User: The target is a DUF3303 domain-containing protein from a Deltaproteobacteria bacterium: MLFHIQATHSYETCLANDPEKKKILRDALKSAEQKGVKIHNLVSSRPAHTLWMIVEAETFEAIDEMFEPIRAMTDAVINPVMALPAS

The starting binder is a nanobody: QVQLQESGGGLVQAGGSLRLSCAASGTIDDVLRTGWYRQAPGKERELVASITDYGITEYADSVKGRFTISRDNAKNTVYLQMNSLKPEDTAVYYCAVLLLFEGPYFSVKTYWGQGTQVTVSS

Folding the sequences together gives this model.
Amino acid sequence: MLFHIQATHSYETCLANDPEKKKILRDALKSAEQKGVKIHNLVSSRPAHTLWMIVEAETFEAIDEMFEPIRAMTDAVINPVMALPAS
Amino acid sequence: QVQLQESGGGLVQAGGSLRLSCAASGTIDDVLRTGWYRQAPGKERELVASITDYGITEYADSVKGRFTISRDNAKNTVYLQMNSLKPEDTAVYYCAVLLLFEGPYFSVKTYWGQGTQVTVSS
């Protein structure tokens, strides 16, 4: 199943100025496939304090496990999605 | 900043073996996944095998049990061992790397090699 993830953080959890929080997020992203989450794309906006991901996973539980180390750092919106034909 | 150099392609008889190499150079600190893809004439490019930084592998059903992907972290090189080759394996093989960038904020980007021809004669 394909999922779209929007993860937003507050100024108090801002990653740009916190090397420890950036390391926690980097490690979660690098280990995602161990938890059954394949990352297809990831982009971010500094002004929006937001990451967007397209991921593939068999279950929602896999995504929940991936997010466990970063749960206190982000508010995530996770939707199942479908790929459409390119125009 | 990342350059991929594929090698090891060539002509081989059916039932033979080849080993492809993908050497990465440049800024390569955070590789999420390295993969081999192939494209035969008139067909879409397809995933053959991939390996993550943690050693998690994925294989296309058509190559499972015949191909093995492996990684040498010291050399930043990924290998594809292709055994029991069939004429249907004839294609241009591409190395691709999914890289995590840690600029002001995270992003990912895929880098592709130029491809290496594999030809399996019957």

Where does it sit?

Model: On a helical face running from target Lys22 to Gln34, and along the strand from Lys38 to Ser44, with Arg46 and Leu51 nearby. Numbering is sequential along each chain, not by an antibody scheme. Every structure and every effect on binding here is computed, not measured.

User: What does I56V do in CDR2?

Model: It is predicted to be neutral. Valine rests against target Gln34 as isoleucine does, so the extra carbon seems dispensable. The starting design stays the parent, the best so far, on which each variant is built.

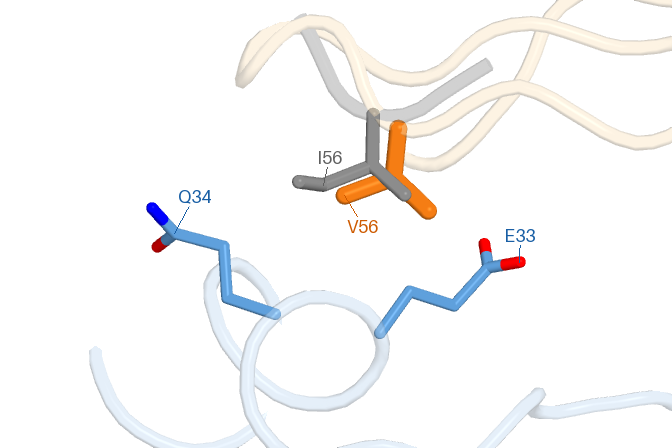
I56V near target Glu33 and Gln34, with the old side chain gray, the new one orange and target residues blue. These views use one predicted model apiece and draw its polar contacts as dashes; the description keeps to bonds found in a majority of the models.

User: And Y54D, in the same loop?

Model: That variant ranks far lower. Tyrosine lies against target Lys30, Ser31 and Gln34, whereas with aspartate the nanobody has no reliable modelled position. A new negative charge near target Asp27 may be unwelcome, but that is conjecture.

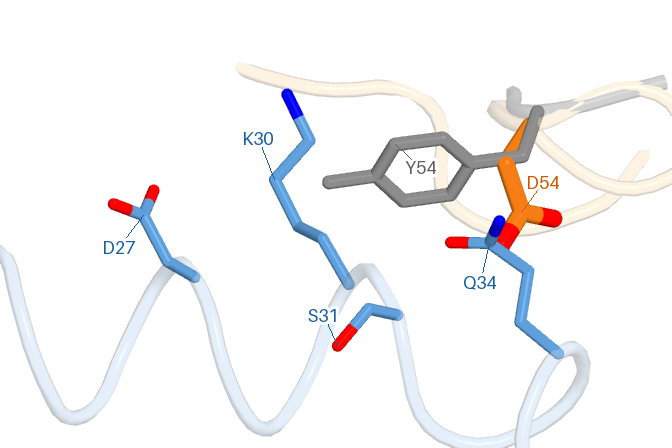
Y54D laid onto the parent's pose, beside target Asp27, Lys30, Ser31 and Gln34.

User: How about Y105Q in CDR3?

Model: It ranks level with the parent and is not kept. Tyrosine leans on target Ser44 and Arg46. Glutamine touches both plus Ser45, and hydrogen-bonds to Ser44 and the Arg46 backbone, perhaps making up for the lost ring.

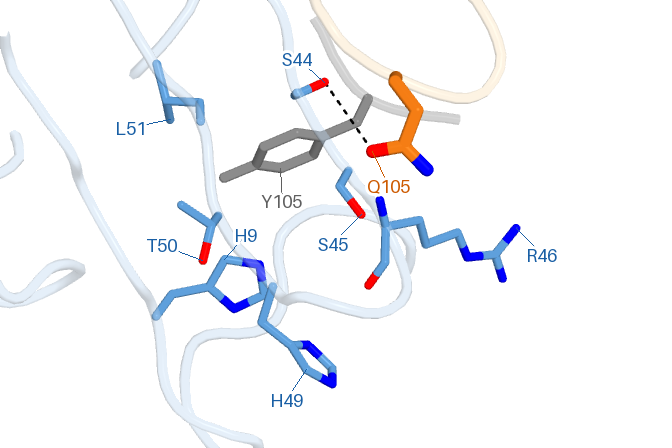
Y105Q among target residues including Ser44, Ser45 and Arg46.

User: What if R33E, Y54L and S107I come together?

Model: They are predicted to weaken binding. Binder Arg33 in CDR1 forms a salt bridge with target Glu33 and a hydrogen bond to the Ile39 backbone. Glutamate loses both and puts acid beside acid. Leu54 only grazes the helix, and position 107 remains peripheral. The charge reversal is a plausible cause, though it is not isolated.

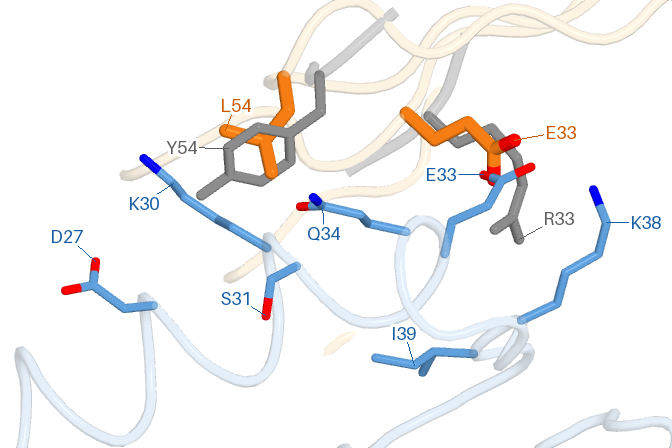
R33E and Y54L with target Lys30, Glu33, Gln34, Lys38 and Ile39.

User: What happens with G103E in CDR3?

Model: It is predicted to be beneficial, and this variant becomes the parent. Glycine offers target Lys22 only a backbone hydrogen bond. Glutamate forms a salt bridge instead, which probably suits this positively charged end of the helix.

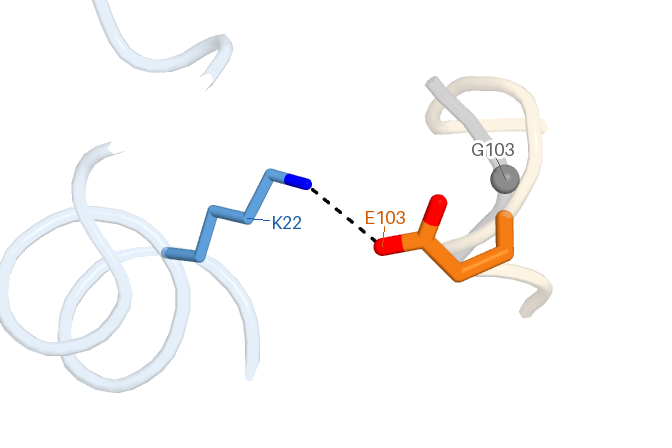
G103E beside target Lys22.

User: And L100P, earlier in that loop?

Model: It is far inferior by the score. Leucine nestles against target Arg26 and Leu29, while the proline variant yields no trustworthy pose. Proline restricts the backbone and lacks an amide hydrogen, so it may distort CDR3 as well as remove packing.

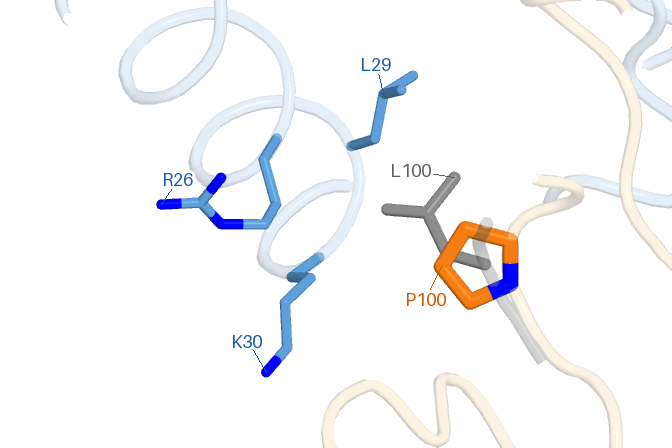
L100P superimposed on the parent's pose, near target Arg26, Leu29 and Lys30.

User: Does Y105F make a difference?

Model: Essentially none by the score, so tyrosine stays. Without the hydroxyl, the ring still meets target Arg46 but no longer Ser44. Since glutamine is also tolerated, this position appears permissive.

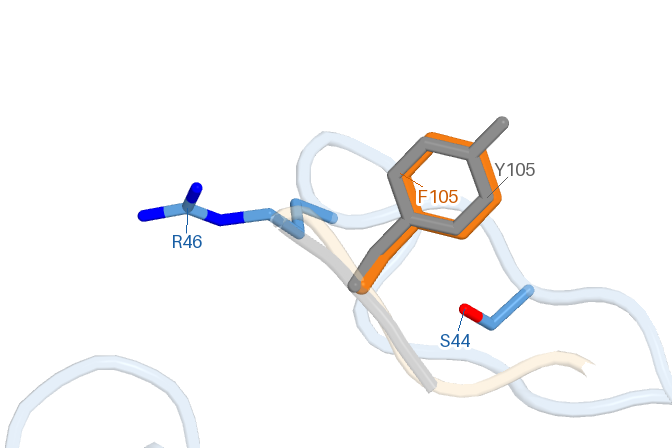
Y105F next to target Ser44 and Arg46.

User: What about R33W, D53G and F106M combined?

Model: The set is predicted to be strongly deleterious, and no dependable pose emerges. It removes the binder arginine that pairs with target Glu33, and the Phe106 ring that sits among target Lys22, Leu25, Arg26 and Leu29. Binder Asp53 only brushes Lys30 in this parent. The first two losses look more serious, but their effects cannot be separated.

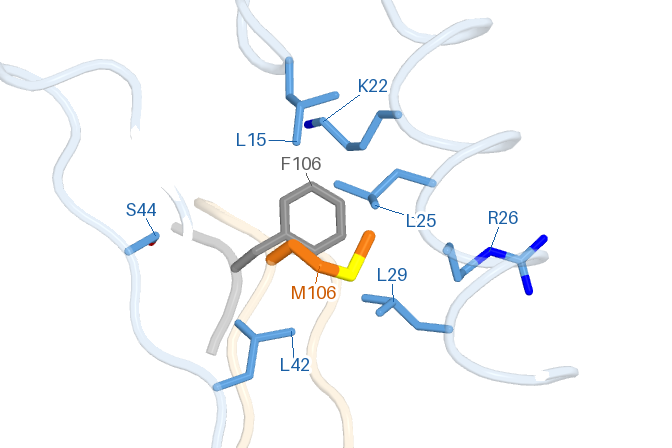
F106M with target residues including Lys22, Leu25, Arg26 and Leu29.

User: How does L32R fare in CDR1?

Model: It ranks much lower. Leucine lies against target Lys30. Arginine keeps that contact and adds a hydrogen bond to the lysine's backbone, but brings two positive charges together. Binder Leu100 also loses touch with target Arg26. Repulsion likely outweighs the new bond.

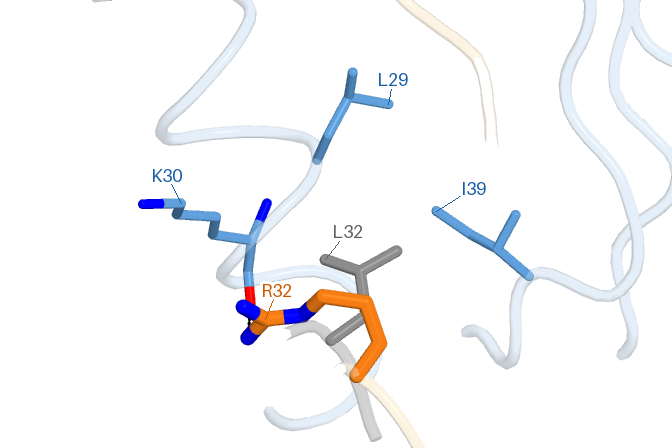
L32R near target Leu29, Lys30 and Ile39.

User: What does F106P do on its own?

Model: It is predicted to weaken binding. The backbone hydrogen bond to target Ser44 survives, but proline reaches only Leu25, giving up phenylalanine's contacts with Lys22, Arg26 and Leu29. It seems too small to cover this patch.

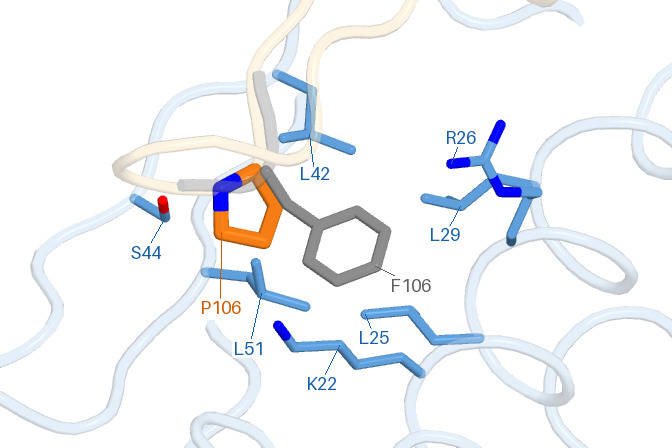
F106P among target Lys22, Leu25, Arg26, Leu29 and Ser44.

User: And F106Y?

Model: That is also inferior by the score. Tyrosine adds backbone bonding with target Ser44, yet its side chain likewise keeps only Leu25. Perhaps the hydroxyl fits poorly in these largely nonpolar surroundings and displaces the ring.

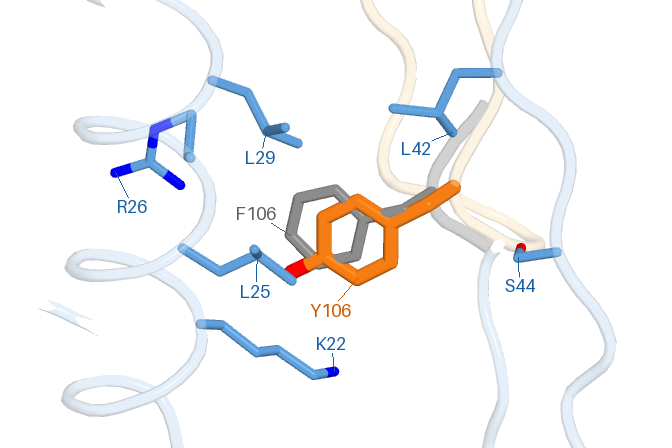
F106Y with target Lys22, Leu25, Arg26, Leu29 and Ser44.

User: What about D30I in CDR1?

Model: The change is predicted to be neutral and is not carried forward. Aspartate's salt bridge with target Lys30 gives way to isoleucine lying along Arg26 and Lys30. Their long hydrocarbon stems may offer enough packing to compensate.

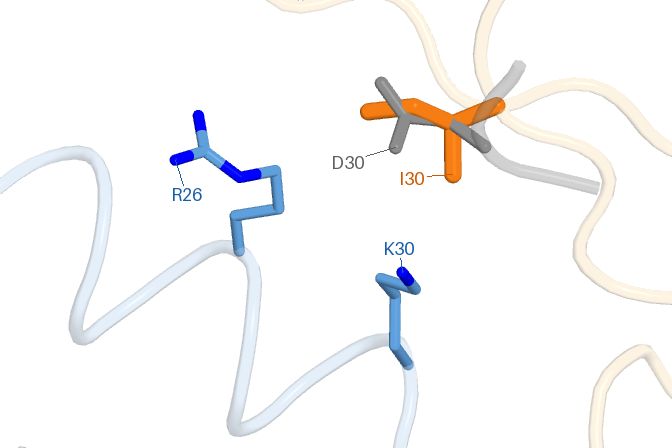
D30I beside target Arg26 and Lys30.

User: Suppose D30N, Y54G and F106W are made together?

Model: This variant is superior by the score and becomes the parent. Tryptophan keeps phenylalanine's contacts with target Lys22, Leu25, Arg26 and Leu29, and adds backbone bonding with Ser44. Binder Asn30 trades the Lys30 salt bridge for contact with Arg26, and Gly54 hardly meets Gln34, so Tyr54 is dispensable in this combination. The larger ring is an appealing explanation, but no change can be credited alone.

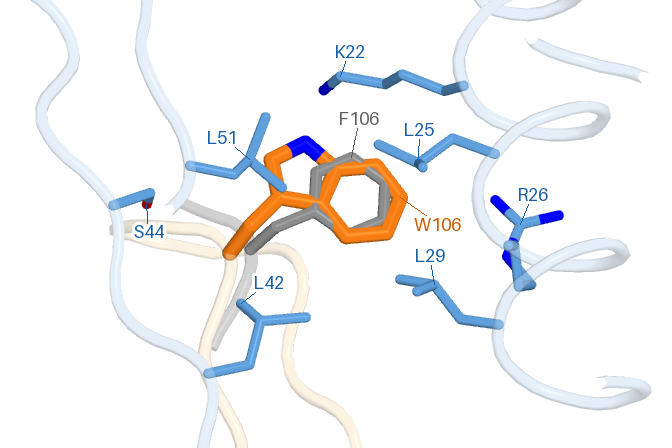
F106W among target Lys22, Leu25, Arg26, Leu29, Ser44 and Leu51.

User: How does V108T do in CDR3?

Model: It is predicted to strengthen binding, giving a new parent. Valine touches target Asn41 and Leu42, pairing backbone to backbone with the latter. Threonine has a similar shape and keeps that pairing, while its hydroxyl bonds to Asn41 and the Leu42 backbone. This seems to suit the polar strand edge, even though binder Glu103 loses a salt bridge it makes with target Arg46 in the previous parent.

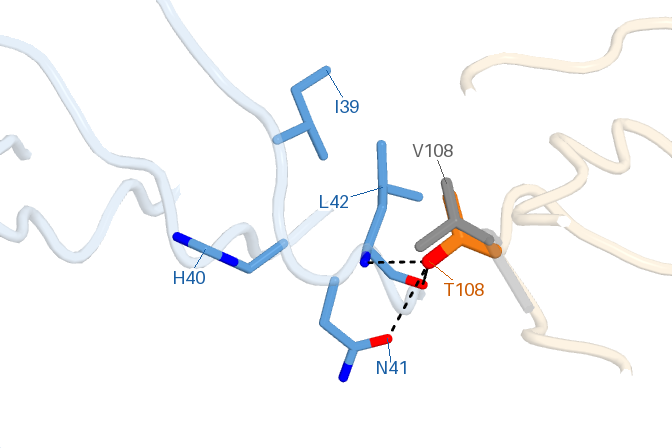
V108T along target Ile39, His40, Asn41 and Leu42.

User: What about L98V, E102D and S107T, all in CDR3?

Model: Together they rank lower. Val98 loses leucine's faint contact with target Ile39 and His40. Asp102 keeps glutamate's salt bridge to Arg26 but shifts its packing to Lys22. Thr107 gains a hydrogen bond to the Leu42 backbone, while binder Thr108 loses its bond to Asn41. That loss may matter, but the contacts give no clear explanation.

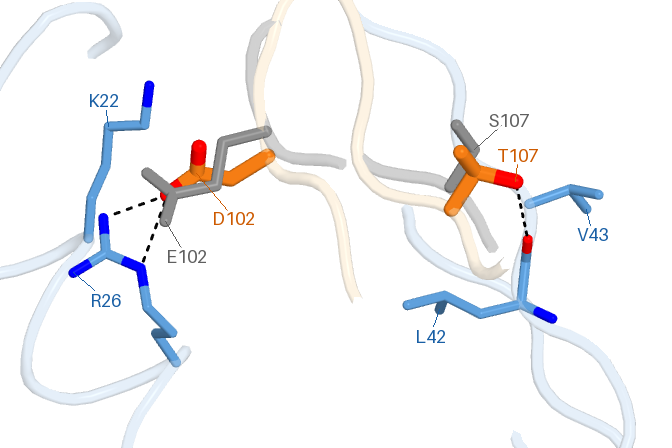
E102D and S107T with target Lys22, Arg26, Leu42 and Val43.

User: And L32F with P104T and S107A?

Model: The combination is predicted to be deleterious. Phe32 extends leucine's contact with target Lys30 to Leu29 and Ile39, Thr104 makes a backbone hydrogen bond to Arg46, and Ala107 stays marginal. However, binder Glu103 loses its salt bridge with target Lys22. Replacing the proline next door may alter the loop, though these changes are not tested separately.

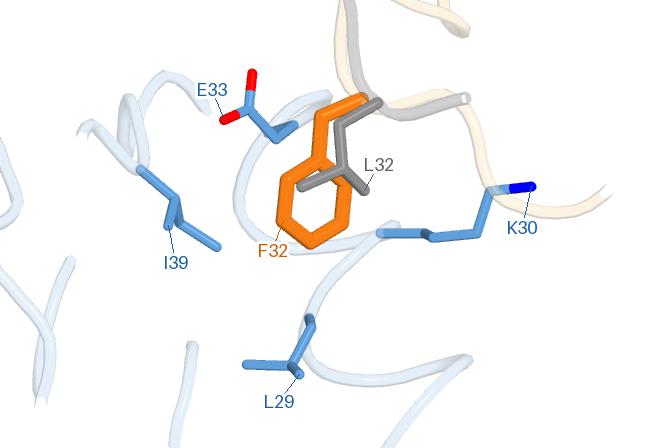
L32F near target Leu29, Lys30, Glu33 and Ile39.

User: What comes of L98Y, E102Q and Y105H?

Model: They are predicted to weaken binding greatly. Gln102 reduces the salt bridge with target Arg26 to a hydrogen bond, and His105 gives up tyrosine's contact with Arg46. Tyr98 reaches the backbone of target His40 and Asn41, but binder Thr108 again loses its Asn41 bond. The lost charge and the disturbed strand edge could both contribute.

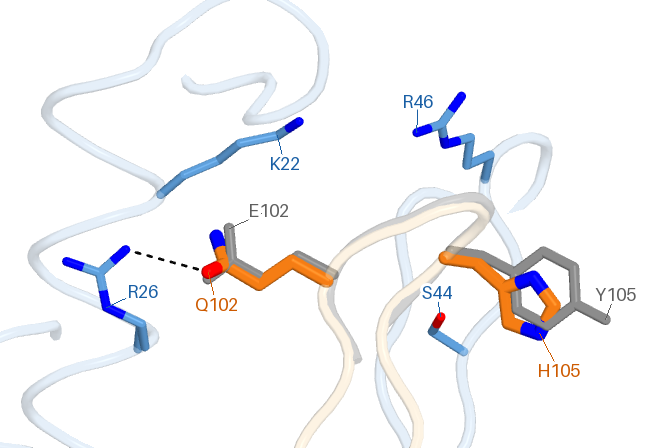
E102Q and Y105H with target Lys22, Arg26, Ser44 and Arg46.

User: What does D53R do in CDR2?

Model: It ranks lower than the parent. Here aspartate forms a salt bridge with target Lys30, and arginine replaces that attraction with a neighbouring positive charge. As with L32R, repulsion from this lysine is the likely problem.

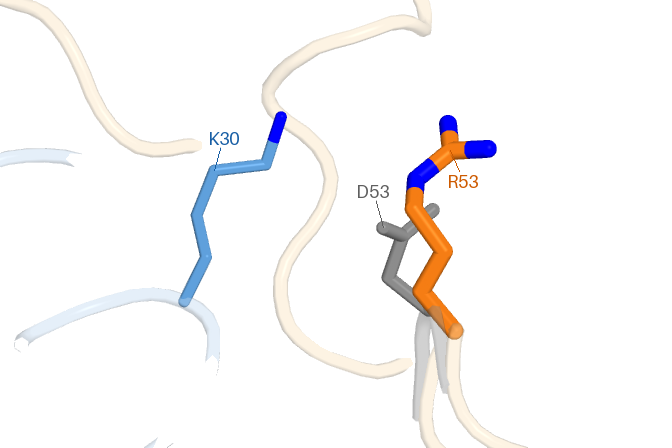
D53R beside target Lys30.

User: And N30D, which restores the starting residue?

Model: It is predicted to be neutral, so asparagine stays. Aspartate keeps the contact with target Arg26 and regains the Lys30 salt bridge, without evident benefit. This suggests that the earlier three-change gain comes from Y54G, F106W or both.

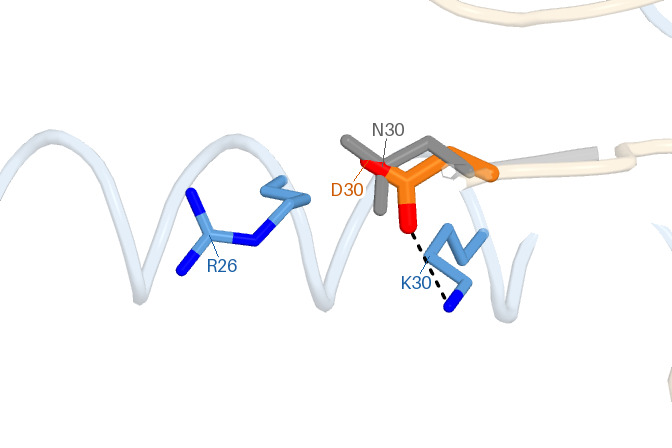
N30D next to target Arg26 and Lys30.

User: Which design is best overall?

Model: The one carrying D30N, Y54G, G103E, F106W and V108T. It ranks far higher than the start, with a moderately confident predicted interface. Its sequence is: QVQLQESGGGLVQAGGSLRLSCAASGTIDNVLRTGWYRQAPGKERELVASITDGGITEYADSVKGRFTISRDNAKNTVYLQMNSLKPEDTAVYYCAVLLLFEEPYWSTKTYWGQGTQVTVSS

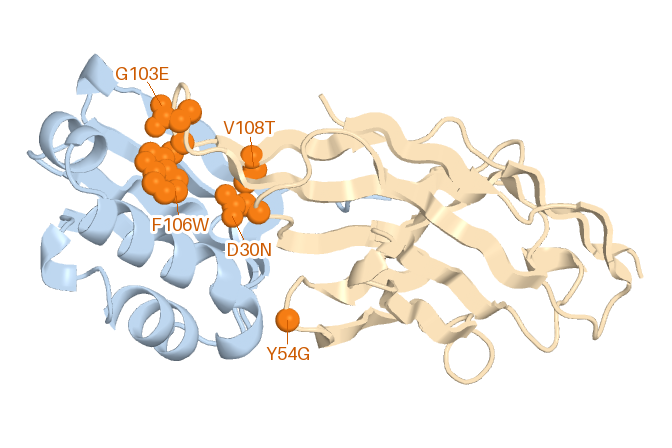
The final complex, with the target pale blue, the binder pale orange and side chains that differ from the start as orange spheres.

User: So what does this target want from a binder?

Model: The predictions favor acidic side chains facing its basic helix: binder Glu103 at Lys22, Glu102 at Arg26 and Asp53 at Lys30. Farther along, binder Arg33 pairs with target Glu33, and binder Glu58 with target Lys38.

For packing, they favor tryptophan or phenylalanine at binder position 106, against target Leu25, Leu29 and the stems of Lys22 and Arg26, supported by binder Leu100 and Leu32. Along the target strand, they favor backbone bonds to Leu42 and Ser44, with threonine at binder position 108 also bonding to Asn41. Binder positions 30, 56 and 105 tolerate the single changes tried.

They disfavor positive charge near target Lys30 and, in the binder, aspartate at 54, proline at 100 or 106, and tyrosine at 106. Extra contacts also seem a poor trade when existing salt bridges or strand hydrogen bonds are lost.